The target was FlhE from Enterobacterales, with this sequence, which may cover just one domain: MSKPYLAGLLLISPWALAASGSWSSESFGGTMTRGQQSVKSKPLQSPSPLPPGARATTVHWKIKTDGLTPSGLRIRLCNAARCVRLAGWAGEMPLPAGIAPEGPFRFEYHASEAGTLRSPVTILSNQLTVSYHSSH

The starting binder was a nanobody (VHH): QVQLVESGGGLVQAGGSLRLSCAASGFTSSINLMYWYRQAPGKEREWVAAINLGDGDTEYADSVKGRFTISRDNAKNTVYLQMNSLKPEDTAVYYCYVLVDRDYWGQGTQVTVSA

Here is the predicted structure of the unmutated complex.
């Protein structure tokens, strides 16, 4: 990154530059054929290392499906340490503090109805965009 | 313009093999996932197989698992569906599909499996 300018103060220092960025990834989600059974997506992670000290700010997701939405659909976004609940097939939300922004993440899908679903749901893709802020 | 062009369909006896091709052109954005679908007469279109073009990961519908293999040739910008141990139930029009900013479908290629 080229620096457009430095302000003319004794306090001018590139050490205080803040940066924002994002990464996006897309994977297969799986096929839901039975209720009360979790289906995990393939992992999603940053394609490149993130700047040191990067902290997650928000996540955006877009899930493309084929089939009817099952009763009691629950969607979570998980890393190794914790999960957050997502509302619906697409959206945006803040990530709780302390969630590592680079991944790997997985989507987890669950339907509360019992037995074989009336209509199987294929998760054609789950797109994830993670925004982050880095103080460098 | 985005174009998806399928080829390789035809008539084959049960137990035989066919290889379908899907050539993609005209995309301004990267294609991440490519899919094969099929539609038999009087039935709804159903998903068959998918490939992640970045890492080569694949997924299959249960009805074709172990018989069909999806692959990519990066040099030819082409995705393939190798169909082995074909059954009459595999008779359908096979479509290539991508999801980028919106849905893009190919024109389809007919596969007919005779008993």
């Amino acid at each position: 990154m080229s620096k457009p300018y430095l302000a003319g103060l004794l306090l001018i220092s590139p050490w205080a530059l803040a940066a924002s960025g994002s990464w996006s990834s897309e994977s297969f989600g799986g096929t839901m054929t039975r209720g009360q059974q979790s289906v995990k997506s393939k992992p999603l992670q940053s394609p490149s290392p993130l700047p040191p000290g990067a902290r997650a700010t928000t996540v955006h997701w877009k899930i493309k499906t084929d089939g009817l939405t099952p009763s009691g659909l629950r969607i979570r976004l998980c890393n190794a340490a914790r999960c957050v609940r997502l509302a619906g097939w697409a959206g945006e939300m803040p990530l709780p503090a302390g969630i590592a922004p680079e991944g790997p993440f997985r989507f987890e899908y669950h339907a509360s109805e019992a037995g074989t679903l009336r209509s199987p749901v294929t998760i054609l893709s789950n797109q994830l965009t993670v925004s982050y802020h880095s103080s460098h | 313009q985005v174009q998806l062009v399928e080829s390789g369909g035809g008539l084959v006896q049960a137990g035989g093999s066919l290889r379908l091709s899907c050539a993609a052109s005209g995309f301004t954005s990267s294609i991440n996932l490519m899919y094969w679908y099929r539609q038999a007469p009087g039935k709804e279109r159903e998903w068959v197989a998918a490939i992640n073009l970045g890492d080569g990961d694949t997924e299959y519908a249960d009805s074709v698992k172990g018989r069909f293999t999806i692959s990519r040739d990066n040099a030819k910008n082409t995705v393939y569906l190798q169909m082995n141990s074909l059954k009459p139930e595999d008779t359908a029009v096979y479509y290539c599909y991508v999801l980028v900013d919106r849905d893009y479908w190919g024109q389809g290629t007919q596969v007919t499996v005779s008993a």

The site lay mostly on strands of FlhE, which supplied E26, K64, T122, L124 and S125, with F28 and K42 in loops. In the starting model, binder residues L33, Y35, A50, N52 and E59 gathered around the ring of target F28, and framework W47 rested on target T122. Salt bridges joined binder D57 and E59 to target K42, and binder D103 to target K64. Numbering is sequential along each chain and follows no antibody scheme. All structures and effects here were computed, not measured, and each outcome reflects how a predicted interface was rated.

## Mutant 1: L99R

The first swap put arginine in place of CDR3 residue L99, which lay against target K64. The mutant was expected to be a weaker binder than the starting design, which remained the baseline. No reliable bound arrangement emerged, so the arginine's contacts were unknown. A positive charge beside the lysine probably brought repulsion where leucine had offered a neutral surface.

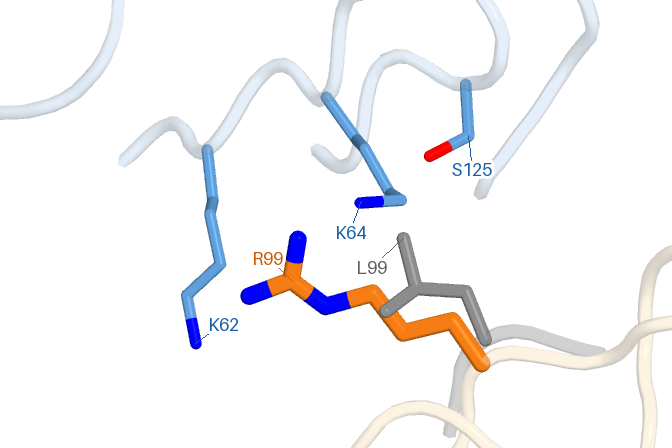
L99R near target K62, K64 and S125, with the old side chain in gray, the new one in orange and target residues in blue. Here and below, any dashes link polar atoms that lie close in one sampled model; only those that persist from model to model count as bonds in the text.

## Mutant 2: D103Y

Binder D103, also in CDR3, formed a salt bridge with target K64 and was changed to tyrosine. The prediction was for weaker binding, and the swap was dropped. The complex could not be modelled with confidence, but tyrosine carries no charge, so losing the partner for the lysine was a plausible cause.

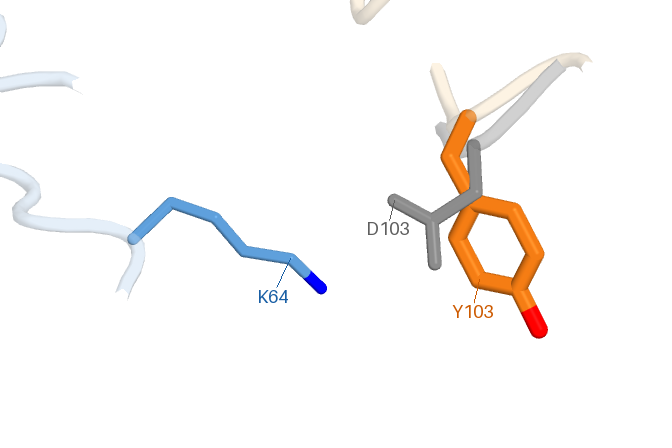
D103Y laid onto the baseline pose, beside target K64.

## Mutant 3: Y35S

In CDR1, Y35 touched target F28 and L124 and hydrogen-bonded to the L124 backbone. With serine there, the nanobody was expected to be a weaker binder, so tyrosine stayed. The mutant's placement on FlhE was uncertain. Serine keeps a hydroxyl, but it was probably too short to reach the same backbone or cover the hydrophobic side chains.

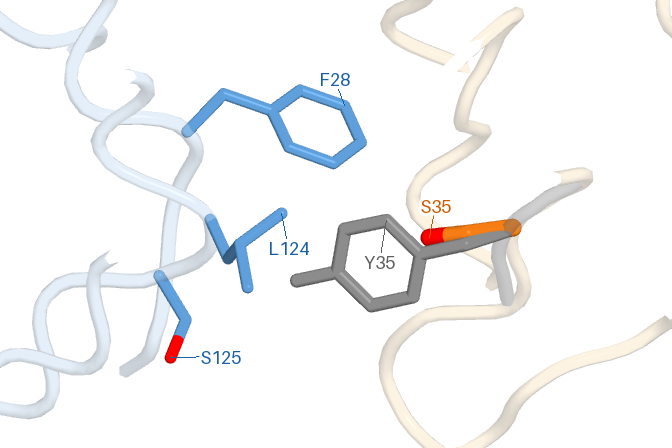
Y35S overlaid on the baseline pose, with target F28, L124 and S125.

## Mutant 4: N32D

Aspartate replaced CDR1 residue N32, a hydrogen-bond partner of target E26. This mutant was also expected to bind more weakly than the baseline and was set aside. Although it gave no dependable structure, the chemistry suggested a reason. Aspartate has nearly the shape of asparagine, but it trades a hydrogen-bond donor for a negative charge, a poor match for a neighbouring glutamate.

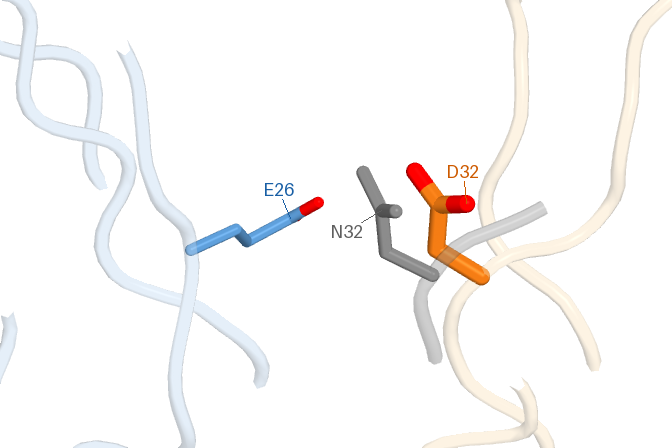
N32D and target E26.

## Mutant 5: T58I

T58 in CDR2 only grazed target F28 before it was swapped for isoleucine. A weaker binder was predicted, and threonine was retained. The isoleucine could not be placed reliably against the target, and the marginal contact of the original residue did not explain the result.

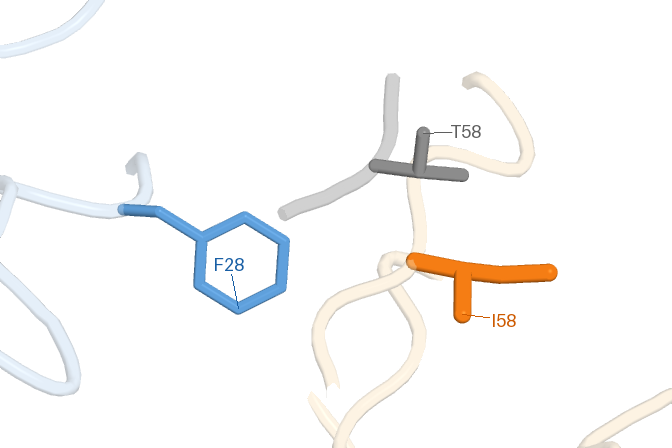
T58I shown with target F28.

## Mutant 6: Y35M

Methionine was tried at binder Y35, removing the ring that met target F28 and L124 along with the hydroxyl. The expected result was weaker binding, which left the baseline unchanged. No trustworthy pose was obtained. Methionine is hydrophobic and fairly long, so the outcome suggested that nonpolar bulk alone could not stand in for tyrosine's flat ring and its hydrogen bond to the target backbone.

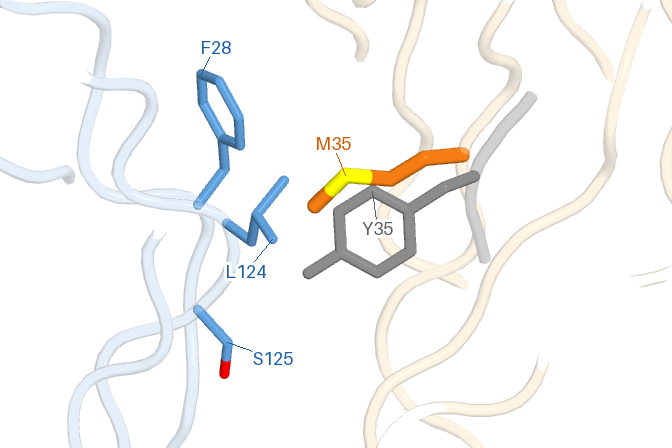
Y35M among target F28, L124 and S125.

## Mutant 7: Y35E

This swap put glutamate where binder Y35 had lain against target F28 and L124. The mutant was expected to be a weaker binder and was not carried forward. Its binding geometry remained unresolved. A carboxylate would probably be costly to bury beside those hydrophobic residues, and it could not donate a hydrogen bond as tyrosine can.

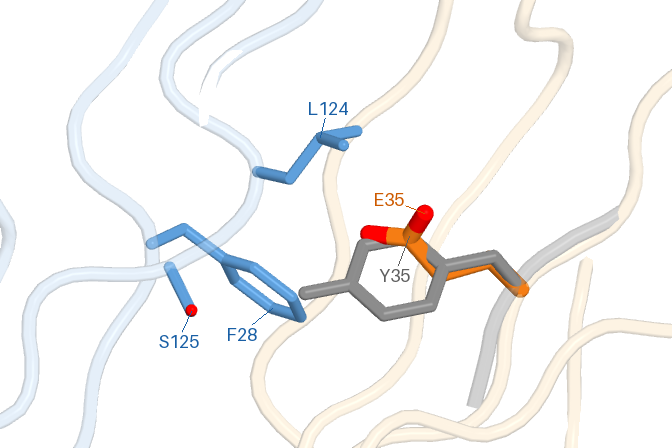
Y35E placed on the baseline pose, near target F28, L124 and S125.

## Mutant 8: A50G

The methyl group of CDR2 residue A50 sat against target F28, and a swap to glycine removed it. The mutant was expected to be a far stronger binder and became the baseline. G50 made only a glancing contact with F28, so added packing at this position could not account for the gain. The methyl may have crowded the target ring and kept the surrounding binder residues from settling around it. Glycine's greater backbone freedom was another possible contributor.

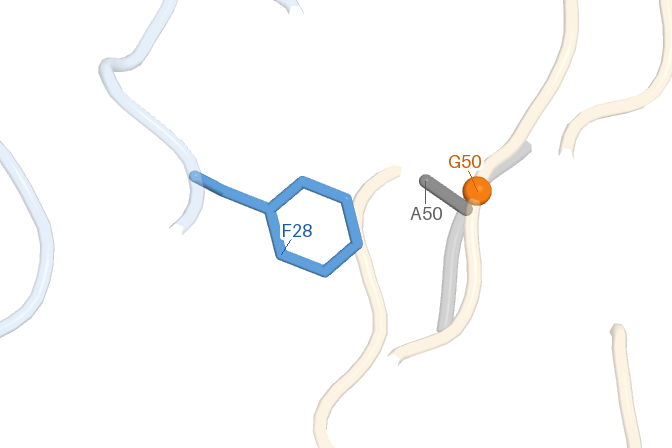
A50G beside target F28.

## Mutant 9: Y35R

With G50 in place, arginine replaced binder Y35, which still contacted target F28 and L124 and bonded to the L124 backbone. Much weaker binding was predicted, and the swap was discarded. The model offered no convincing placement for this mutant. Arginine has length and hydrogen-bond donors, but its charge and flexibility probably suited this hydrophobic patch poorly. Like serine, methionine and glutamate, it lacked the combination of an aromatic ring and a hydroxyl.

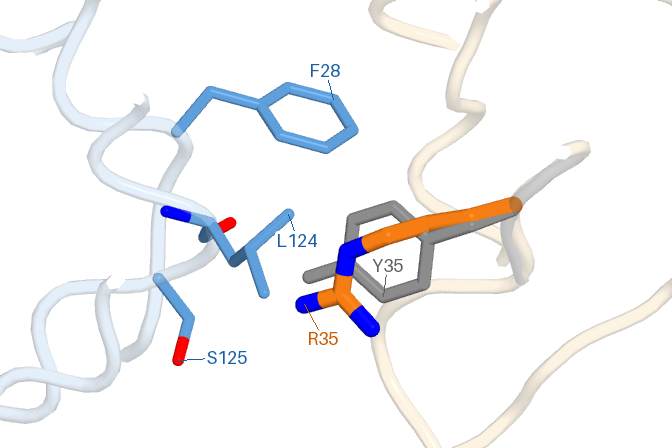
Y35R superimposed on the baseline pose, with target F28, L124 and S125.

## Mutant 10: L99F

Binder L99, the CDR3 neighbour of target K64, was changed to phenylalanine. This mutant was expected to be a stronger binder, and F99 joined G50 in the baseline. The new ring lay against the same lysine and picked up no other partner. It may have covered the lysine's hydrocarbon stem better, or interacted favorably with its charge through the aromatic face. Either reading fitted the earlier result with arginine, which had brought a like charge to this spot.

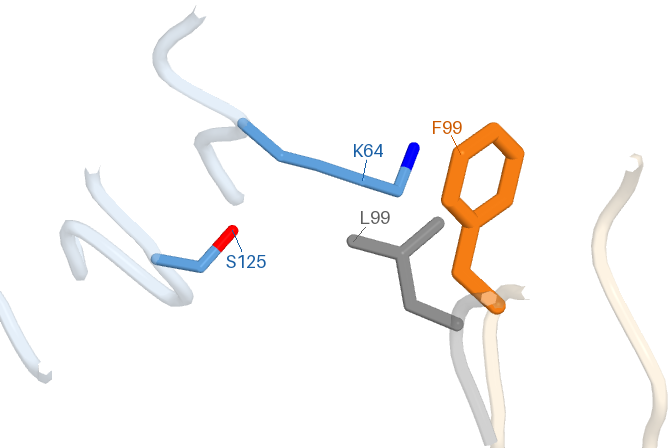
L99F with target K64 and S125.

## Mutant 11: L33F

Phenylalanine was next substituted for CDR1 residue L33, which touched target E26, F28 and S125. The prediction favored it as a stronger binder, and the baseline now carried F33, G50 and F99. F33 kept the leucine's partners and also reached target S27. Elsewhere, binder N32 gained packing against target E26 and binder D57 against target F28, while binder Y35 lost its contact with F28. The larger, flatter side chain probably filled this part of the site more fully, though the neighbouring shifts may have shared in the effect.

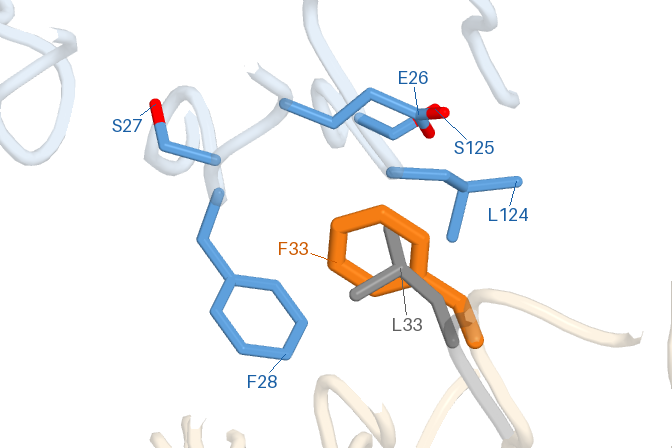
L33F among target E26, S27, F28, L124 and S125.

## Mutant 12: F33E

Binder F33, now spanning target E26, S27, F28 and S125, was swapped for glutamate. The result was expected to be a far weaker binder, so the baseline kept phenylalanine. The predicted complex was too uncertain to show new contacts. The swap probably hurt in two ways, by removing a broad nonpolar surface and by putting a negative charge near target E26.

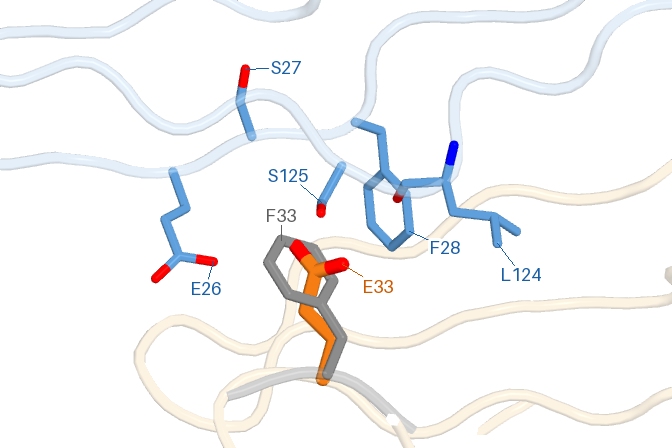
F33E laid over the baseline pose, with target E26, S27, F28, L124 and S125.

## Mutant 13: F33Y

A swap to tyrosine added a hydroxyl to the binder F33 ring that lay across target E26, S27, F28 and S125. Binding was expected to be weaker, and the swap was not kept. Y33 still met E26, F28 and S125 but no longer reached S27. Binder N32 lost both its hydrogen bond and its packing with target E26, and binder N52 came away from target F28. Making room for the hydroxyl apparently shifted the ring and disturbed its neighbours.

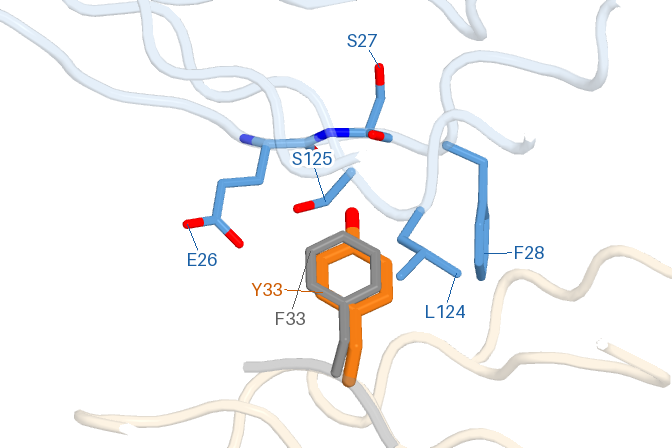
F33Y near target E26, S27, F28, L124 and S125.

## Mutant 14: F33S

Serine was tried in place of binder F33, removing the ring that contacted target E26 through F28 and S125. This mutant was predicted to be a much weaker binder, and F33 again stayed. S33 did no more than brush target E26. Because serine is uncharged, the result suggested that losing the packing surface was enough for a large penalty, even without the repulsion suspected for glutamate.

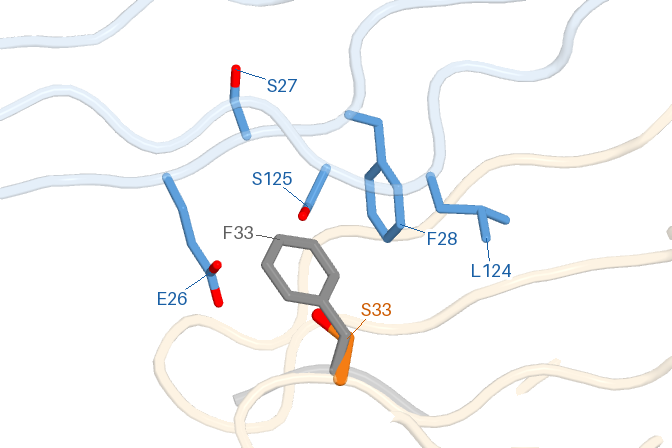
F33S shown with target E26, S27, F28, L124 and S125.

## Mutant 15: D103W

Tryptophan replaced CDR3 residue D103, which was still paired with target K64. A far weaker binder was expected, and the baseline stood. W103 lay against target L124, and the salt bridge was gone. The new hydrophobic contact apparently did not make up for that loss. Taken with D103Y, this pointed to a need for the negative charge, although both replacements were bulky and size may also have mattered.

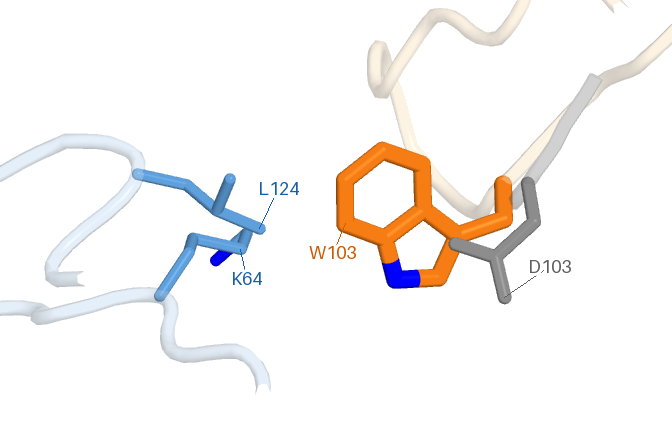
D103W with target K64 and L124.

## The resulting design

The best design combined L33F, A50G and L99F and was expected to be a far stronger binder than the starting nanobody.

Its sequence was: QVQLVESGGGLVQAGGSLRLSCAASGFTSSINFMYWYRQAPGKEREWVAGINLGDGDTEYADSVKGRFTISRDNAKNTVYLQMNSLKPEDTAVYYCYVFVDRDYWGQGTQVTVSA

Its interface was modelled with confidence and also differed from the start at unchanged residues. Framework Y37 hydrogen-bonded to target D66, and binder W47 touched target L124 as well as T122. Binder N52 bonded to the backbone of target E26, and the backbone of binder T58 bonded to target K42. Binder D57 kept its salt bridge to that lysine, while binder E59 simply rested against it and target F28.

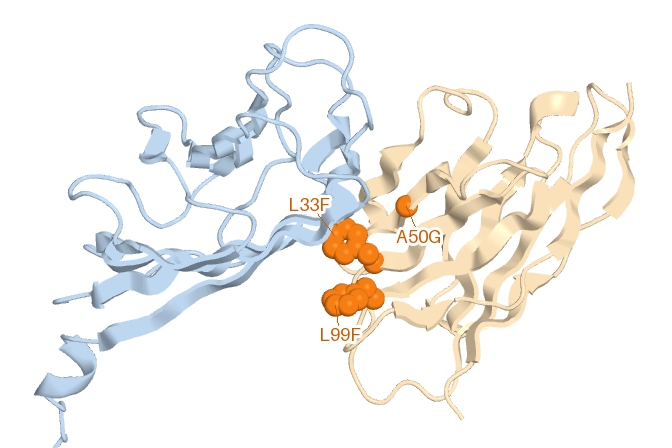
The whole final complex, with FlhE in pale blue, the nanobody in pale orange and the side chains that differ from the start as orange spheres.

The predictions favored a close aromatic fit around target F28 and L124. Binder position 33 did best with phenylalanine, ahead of leucine and tyrosine and far ahead of serine or glutamate. Position 35 preferred tyrosine, with its bond to the target backbone, over every replacement tried. Position 50 did far better with glycine than with alanine, probably because target F28 needed room.

At the charged parts of the site, the predictions favored phenylalanine at binder 99 and aspartate at 103 against target K64, and neutral asparagine at 32 against target E26. Threonine was preferred to isoleucine at 58. Binder Y37, W47, N52, D57 and E59 also carried modelled contacts but were never varied, so their preferences remained open. The changes to avoid, on these predictions, were acidic side chains near target E26, a positive charge beside target K64, loss of the rings at binder 33 and 35, and trading the salt bridge at binder 103 for aromatic bulk.